# Substitutions in a nanobody designed against a DUF6916 protein

Target, a DUF6916 domain-containing protein from Pseudomonadota: MLNTLRSEDFQPLIGQACRFQAPQQAEIELRIQAVRDKPLSQVPGWETEQRMPFVVELVASETTQLVDAVGRLRLPASGTQPERVLEDVWISRTGAMGRDRSLYYFQLPFN

Starting nanobody: EVQLVESGGGLVKPGGSLRLSCAASGFTVSSLSTAWFRQAPGKEREFVSAILRLGSTSYVDSVKGRFTISRDNAKNSLYLQMNSLRAEDTAVYYCAARDSSSDPDSSRVYWGQGTLVTVSS

Structure prediction before any mutation:
């Protein structure tokens, strides 16, 4: 379940590729670049009962028209963790912000 | 300043309908991806439905065919029409907006205060 994942589940995957597919679109390969906690995304008053929200930052080198979507994410195996398929994953395109502008940047929020 | 204010929760019998509203201020409702989440007593908060900046919608499987998300730019509001309500739909419903601006350091989710929906005979 998406709401039980933690940023620690993604830390071992940094540098590895995953695959994302929105409905009626081609699957796109994305490299996991970073995982960041987002404490300001917590619901006020629930901080001790809420899993810490985080984002997974992704980069694609292939041309894509993807901006926002909800779709399927295929995670690679890592250590003792098997390959996983996550449904209903949000993806949002972000700016390069001083990074390589020939690449495409995205975030996956886990609230 | 971004603010979200939910309303429209209440007590309703199984099979009934309810429409939740979320009034947005500090942004134009169509400029961010917006969503409804819910949290039942003793459970983790779960995704219910989203409407993305470009208008596409998504729903968790348990509500497909019963719930409809929409927005109204004239009223700067997000809505959740809930039909065929069931006891398991009982929860506090939260409106959320995701600011995924071009600066990833400033991206965040904004939340409303929640509105309680109780489905009980």

The target site combined a nonpolar patch (Val70, Trp90, Pro109) with polar groups such as Asp68, Ser92 and Gln107, and extended to Lys38 and a helix bearing Ser41. Numbering is sequential along each chain, not by an antibody scheme.

All structures and effects came from comparing computed models, and nothing was measured. Each variant was built from, and judged against, the best design so far, called the parent.

## The CDR loops and the target's strands

Variant 1 had histidine in place of Ser58 and lysine in place of Arg108, and its predicted hold was much looser. In the parent, CDR2's Ser58 lay against target Val70, while CDR3's Arg108 contacted target Leu40 and hydrogen-bonded to its backbone. The variant could not be placed reliably, leaving the cause unresolved.

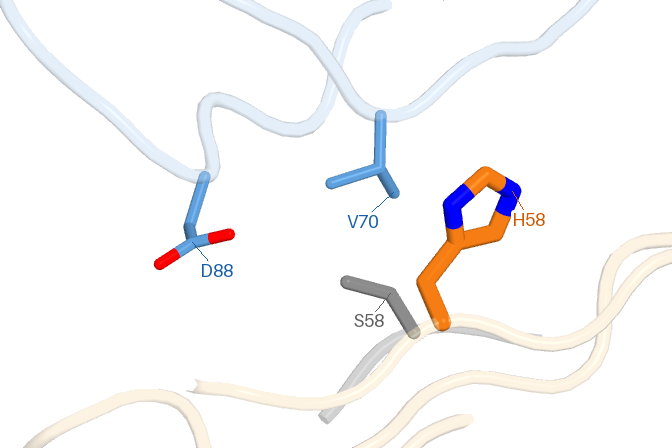
Histidine (orange) in place of Ser58 (gray), with target Val70 and Asp88 (blue). Dashes in these pictures mark polar contacts in a single prediction; the text counts only contacts that most of the models share.

Variant 2, with arginine in place of Ala35 and glycine in place of Ser102, was modelled as binding far less strongly. CDR1's Ala35 had rested on target Trp90, and CDR3's Ser102 had shared a backbone hydrogen bond with target Gly95. No dependable complex emerged. A long, charged side chain may have crowded Trp90, or glycine may have loosened the loop.

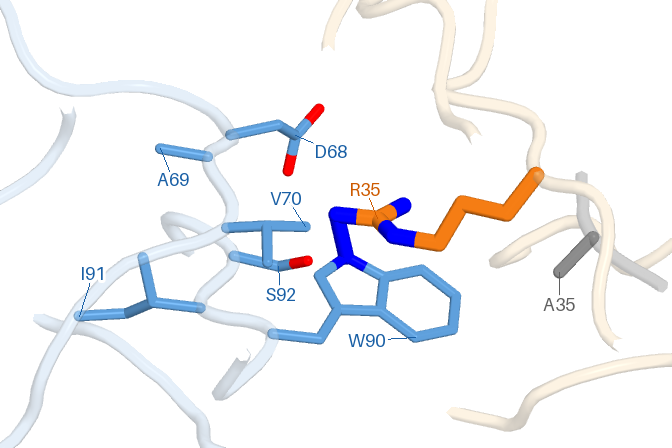
Arginine in place of Ala35, with target Asp68, Val70 and Trp90.

Variant 3, with tyrosine in place of Arg98 in CDR3, was predicted to bind more avidly and became the parent. Tyrosine kept arginine's contacts with target Trp90 and Pro109 and its hydrogen bond to Gln107, and also reached Ser92. Binder Arg53 gained a hydrogen bond to that serine, while backbone bonds to target Gly95 and Gln107 disappeared. An uncharged ring probably suited this largely nonpolar surface better.

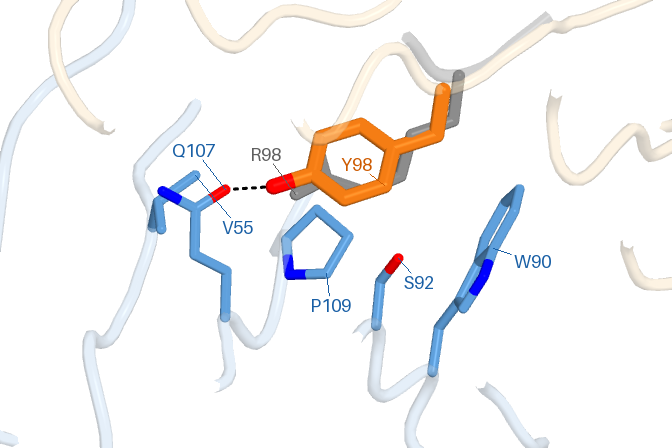
Tyrosine in place of Arg98, with target Trp90, Ser92, Gln107 and Pro109.

In variant 4, methionine in place of Leu54 and aspartate in place of Ser100 had a negative computed effect on binding. CDR2's Leu54 had sat against target Val67, which methionine only grazed. Aspartate preserved CDR3's hydrogen bond to target Ser92 but added a charge. Either poorer packing or the cost of desolvating that charge could have been responsible.

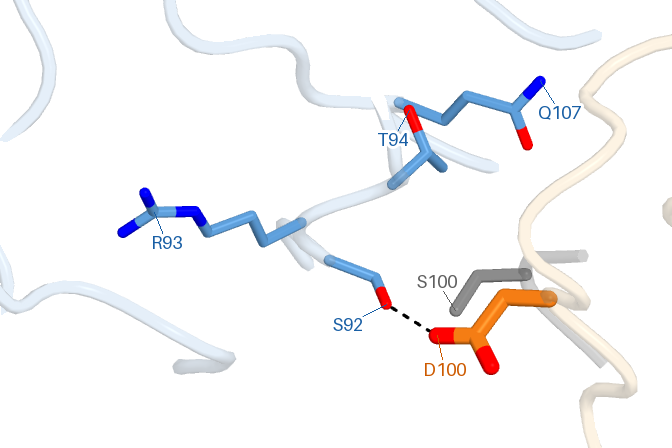
Aspartate in place of Ser100, with target Ser92, Arg93 and Thr94.

## CDR3 along the target's helix, and CDR1

With glutamate in place of Ser102 and isoleucine in place of Val109, variant 5 was expected to bind about as tightly, and was not kept. Position 102 remained at the fringe, near target Gly95 and Met97. Isoleucine retained the backbone hydrogen bond to target Ser41 but leaned on Asn111 instead of Ser41, apparently an even trade.

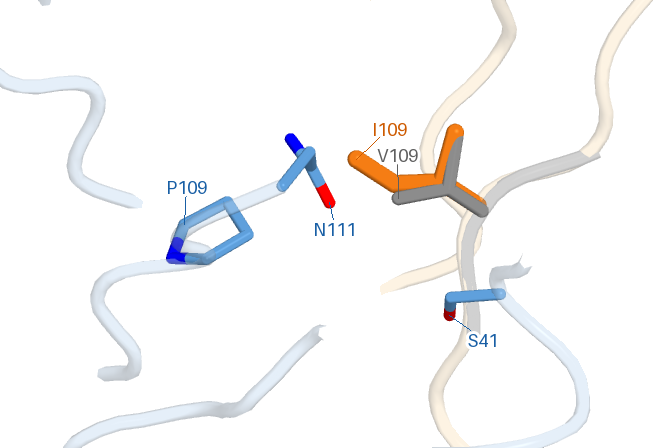
Isoleucine in place of Val109, with target Ser41, Pro109 and Asn111.

The prediction for variant 6 was that glutamate in place of Thr34 left binding essentially unchanged, so the parent stayed. Both residues merely brushed target Trp90, suggesting that this CDR1 side chain contributed little.

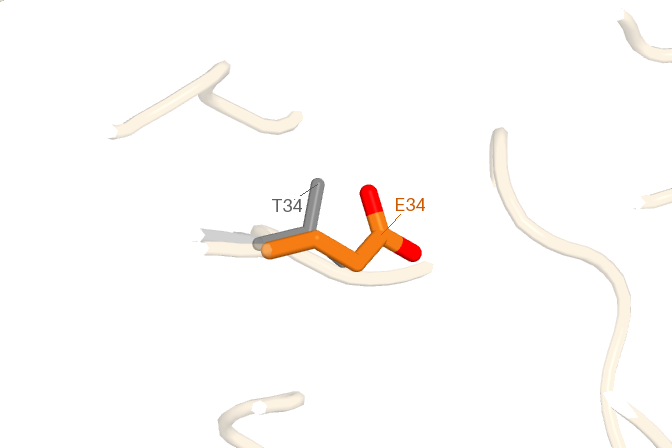
Glutamate in place of Thr34, with no target residue near enough to draw.

Variant 7 had serine in place of Pro104 and tyrosine in place of Asp105, and its modelled hold was looser. Serine maintained the backbone hydrogen bond to target Lys38. Tyrosine gave up aspartate's salt bridge with target Arg36 and only skimmed Lys38. The missing charge pair was a plausible cause, though neither substitution was isolated.

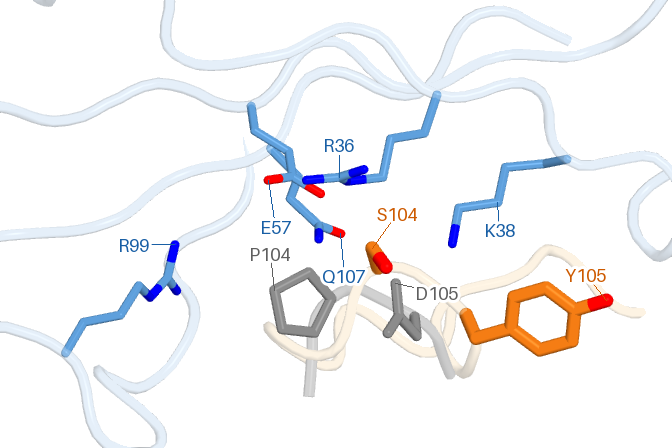
Serine in place of Pro104 and tyrosine in place of Asp105, with target Arg36 and Lys38.

Variant 8, with glutamate in place of Val109, appeared in the model to bind far less strongly. Valine had nestled against target Ser41 and hydrogen-bonded to it through the backbone. The variant's placement was uncertain, but a carboxylate was probably unsuited to a spot that had accepted nonpolar valine and isoleucine.

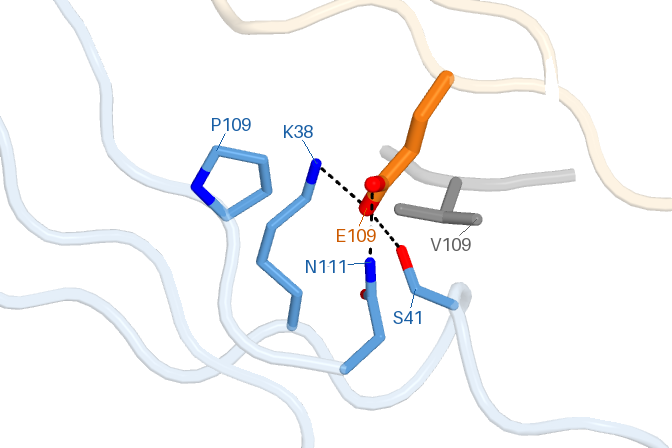
Glutamate in place of Val109, with target Ser41, Pro109 and Asn111.

## CDR2 around target Asp68 and Val70

Variant 9, with valine in place of Ala35 and methionine in place of Ala50, was predicted to bind less avidly. Valine still met target Trp90, and methionine engaged Val70 and Trp90 where alanine had scarcely reached Val70. Binder Tyr94 lost contact with target Val43. These contacts did not clearly explain the decline.

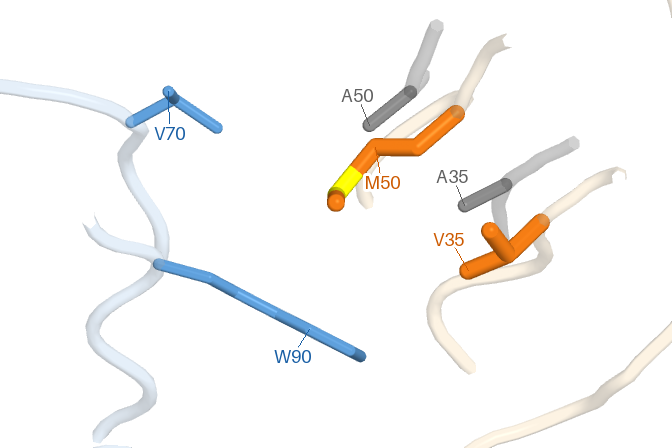
Methionine in place of Ala50 and valine in place of Ala35, with target Val70 and Trp90.

In variant 10, asparagine in place of Arg53 had a negative predicted effect on binding. Arginine had formed a salt bridge and backbone hydrogen bond with target Asp68, plus hydrogen bonds to Ser92 and the Arg93 backbone. Asparagine hardly reached Asp68, and binder Leu54 came off target Val67. Both length and positive charge likely mattered here.

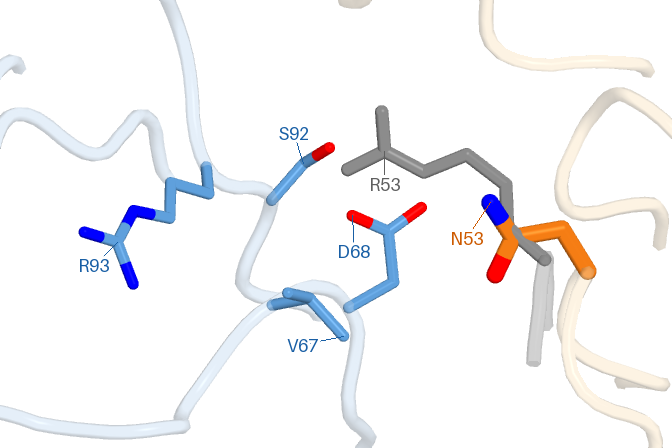
Asparagine in place of Arg53, with target Asp68, Ser92 and Arg93.

With phenylalanine in place of Leu52 and isoleucine in place of Val109, variant 11 was expected to bind more tightly, and both were carried forward. Phenylalanine covered the same target residues as leucine: Asp68, Ala69, Val70 and Trp90. Isoleucine again met target Asn111. Binder Pro104 gained contacts with target Met97 and Gln107, while binder Arg53 and Ser100 lost hydrogen bonds to target Ser92. Because isoleucine had appeared in a neutral pair, a better fit of the broad ring was plausible but unproven.

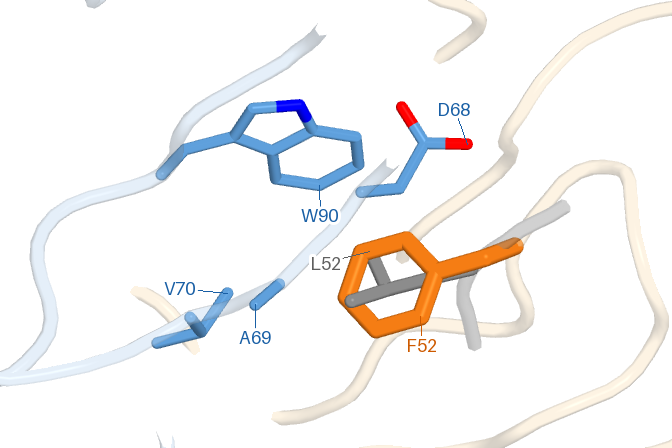
Phenylalanine in place of Leu52, with target Asp68, Ala69, Val70 and Trp90.

The prediction for variant 12 was that threonine in place of Arg53 and tyrosine in place of Asp103 greatly weakened binding. Tyrosine kept CDR3's contact with target Met97, but threonine lost the salt bridge to target Asp68 and the bond to Arg93. Binder Ser33, Phe52 and Leu54 also shed contacts. Together with variant 10, this pointed toward the missing arginine without clearing tyrosine.

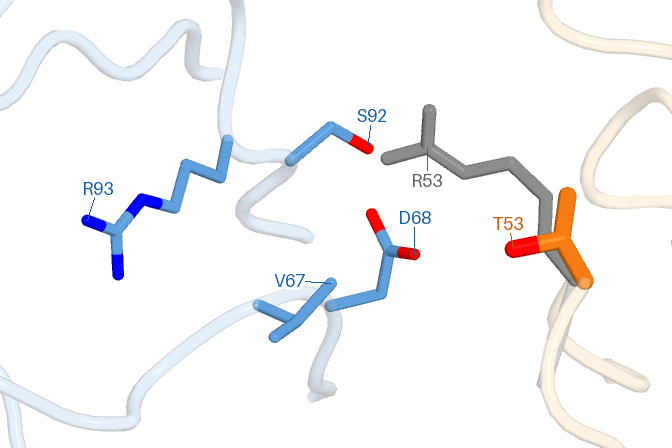
Threonine in place of Arg53, with target Val67, Asp68 and Arg93.

## CDR3 and CDR1 around target Trp90

Variant 13 had leucine in place of Tyr98 and serine in place of Pro104; its computed hold was tighter, and it became the parent. Leucine kept contact with target Trp90, Ser92 and Pro109 but lacked the hydrogen bond to Gln107. Serine relinquished proline's backbone bonds to target Lys38 and Gln107 and its Met97 contact. The nanobody shifted, bringing framework Phe37 onto target Trp90 and Glu44 onto target Met1, while binder Phe47 and Ala50 left Trp90. The gain may have come from this reseating and could not be assigned to either substitution.

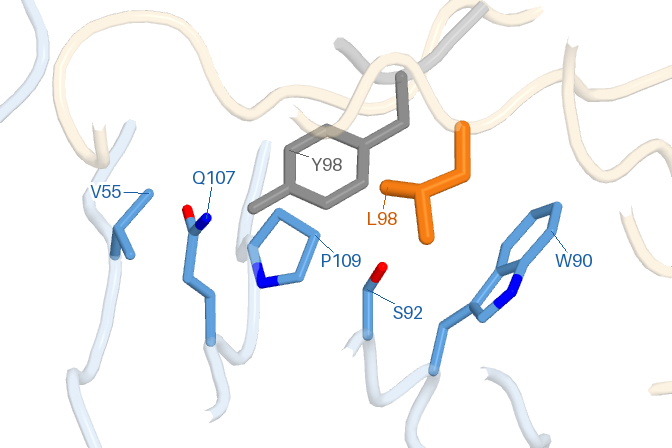
Leucine in place of Tyr98, with target Trp90, Ser92, Gln107 and Pro109.

Variant 14, with isoleucine in place of Leu98 and glycine in place of Ser100, was modelled as binding far less strongly. Isoleucine met target Trp90 and Pro109 but no longer Ser92. Glycine removed a hydrogen bond to that serine, and binder Arg53 lost its own. Altered branching and a missing hydroxyl may together have left Ser92 poorly engaged.

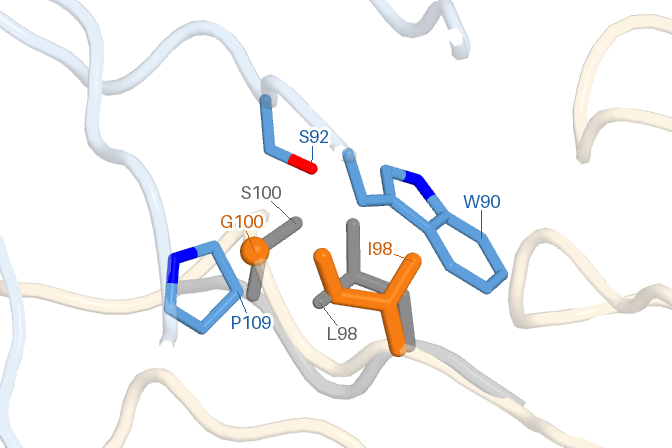
Isoleucine in place of Leu98 and glycine in place of Ser100, with target Trp90, Ser92 and Pro109.

Variant 15, with serine in place of Arg108 and leucine in place of Ile109, was predicted to bind much less avidly. Serine made only glancing contact with target Ser41, where arginine had rested. Leucine stayed on target Trp90 and Pro109, but its backbone hydrogen bond moved from Asn111 to Ser41. The nanobody shifted, and framework Phe47 lost its bond to target Asp88. Either substitution could have disturbed the fit.

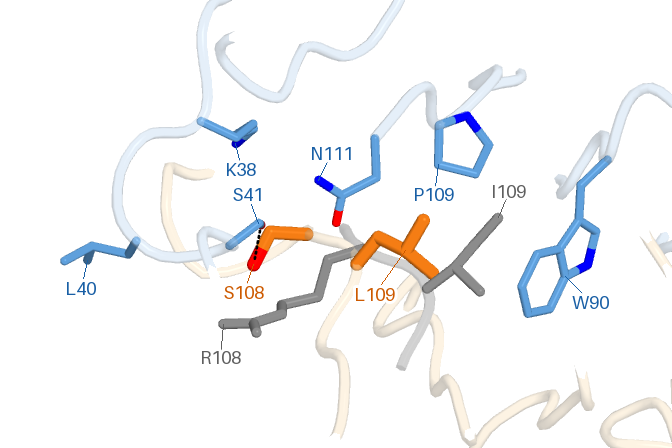
Leucine in place of Ile109 and serine in place of Arg108, with target Ser41, Trp90 and Asn111.

In variant 16, alanine in place of Ser33 had a strongly negative computed effect on binding. Alanine still lay against target Asp68 and Trp90 but could not hydrogen-bond to Asp68, and binder Arg53 fitted less closely there. The CDR1 hydroxyl probably helped satisfy a carboxylate partly shielded from water.

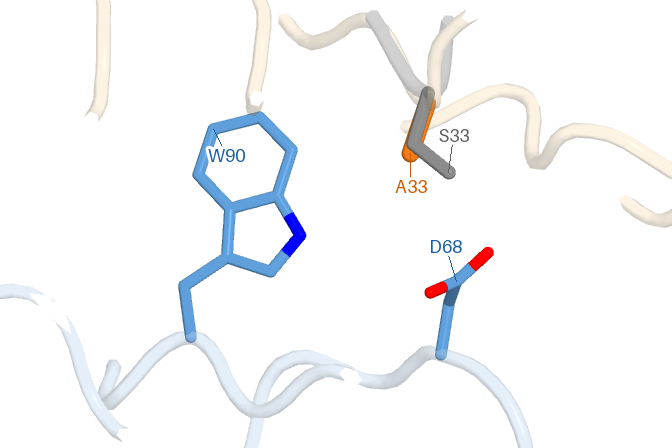
Alanine in place of Ser33, with target Asp68 and Trp90.

With arginine in place of Ser102 and leucine in place of Ile109, variant 17 was expected to bind far less tightly. Position 102 stayed peripheral, and leucine reproduced isoleucine's contacts with target Trp90, Pro109 and Asn111. The contacts offered no explanation, although leucine's presence in both this pair and variant 15 suggested that shape mattered at 109.

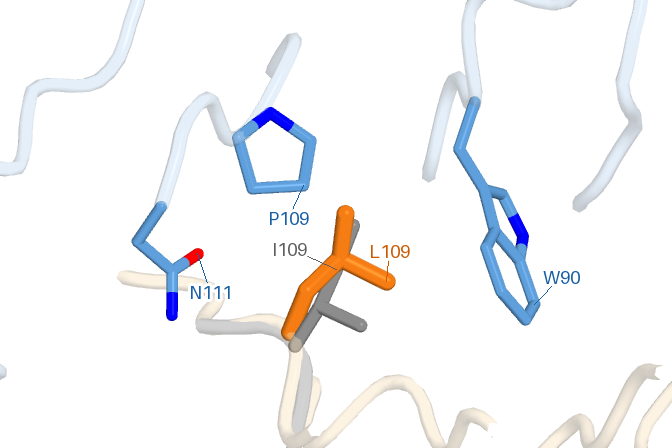
Leucine in place of Ile109, with target Trp90, Pro109 and Asn111.

## The whole interface

Variant 13 was the best design, with a confidently modelled interface and far better predicted binding than the start. It carried phenylalanine in place of Leu52, leucine in place of Arg98, serine in place of Pro104 and isoleucine in place of Val109.

Final nanobody: EVQLVESGGGLVKPGGSLRLSCAASGFTVSSLSTAWFRQAPGKEREFVSAIFRLGSTSYVDSVKGRFTISRDNAKNSLYLQMNSLRAEDTAVYYCAALDSSSDSDSSRIYWGQGTLVTVSS

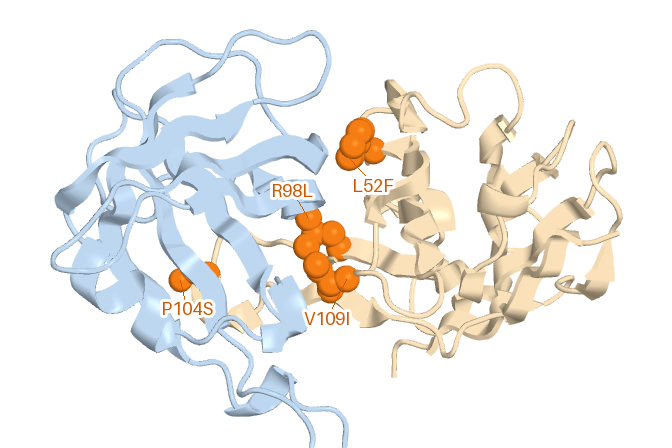
The final complex, with the target pale blue, the binder pale orange and substituted side chains as orange spheres.

The predictions favored nonpolar coverage of target Val70, Trp90 and Pro109, supplied by binder Phe52, Leu98 and Ile109 alongside small Ala35 and framework Phe37 and Phe47. They also favored polar partners for target Asp68 and Ser92: a hydroxyl at binder position 33, a long cation at 53 and, less certainly, serine at 100. They disfavored removing the Ser33 hydroxyl, shortening Arg53 to a neutral residue, or placing an acid at 109. On paired evidence only, they also argued against bulkier residues at 35 and 50, isoleucine at 98, leucine at 109, and replacing Leu54, Asp105 or Arg108.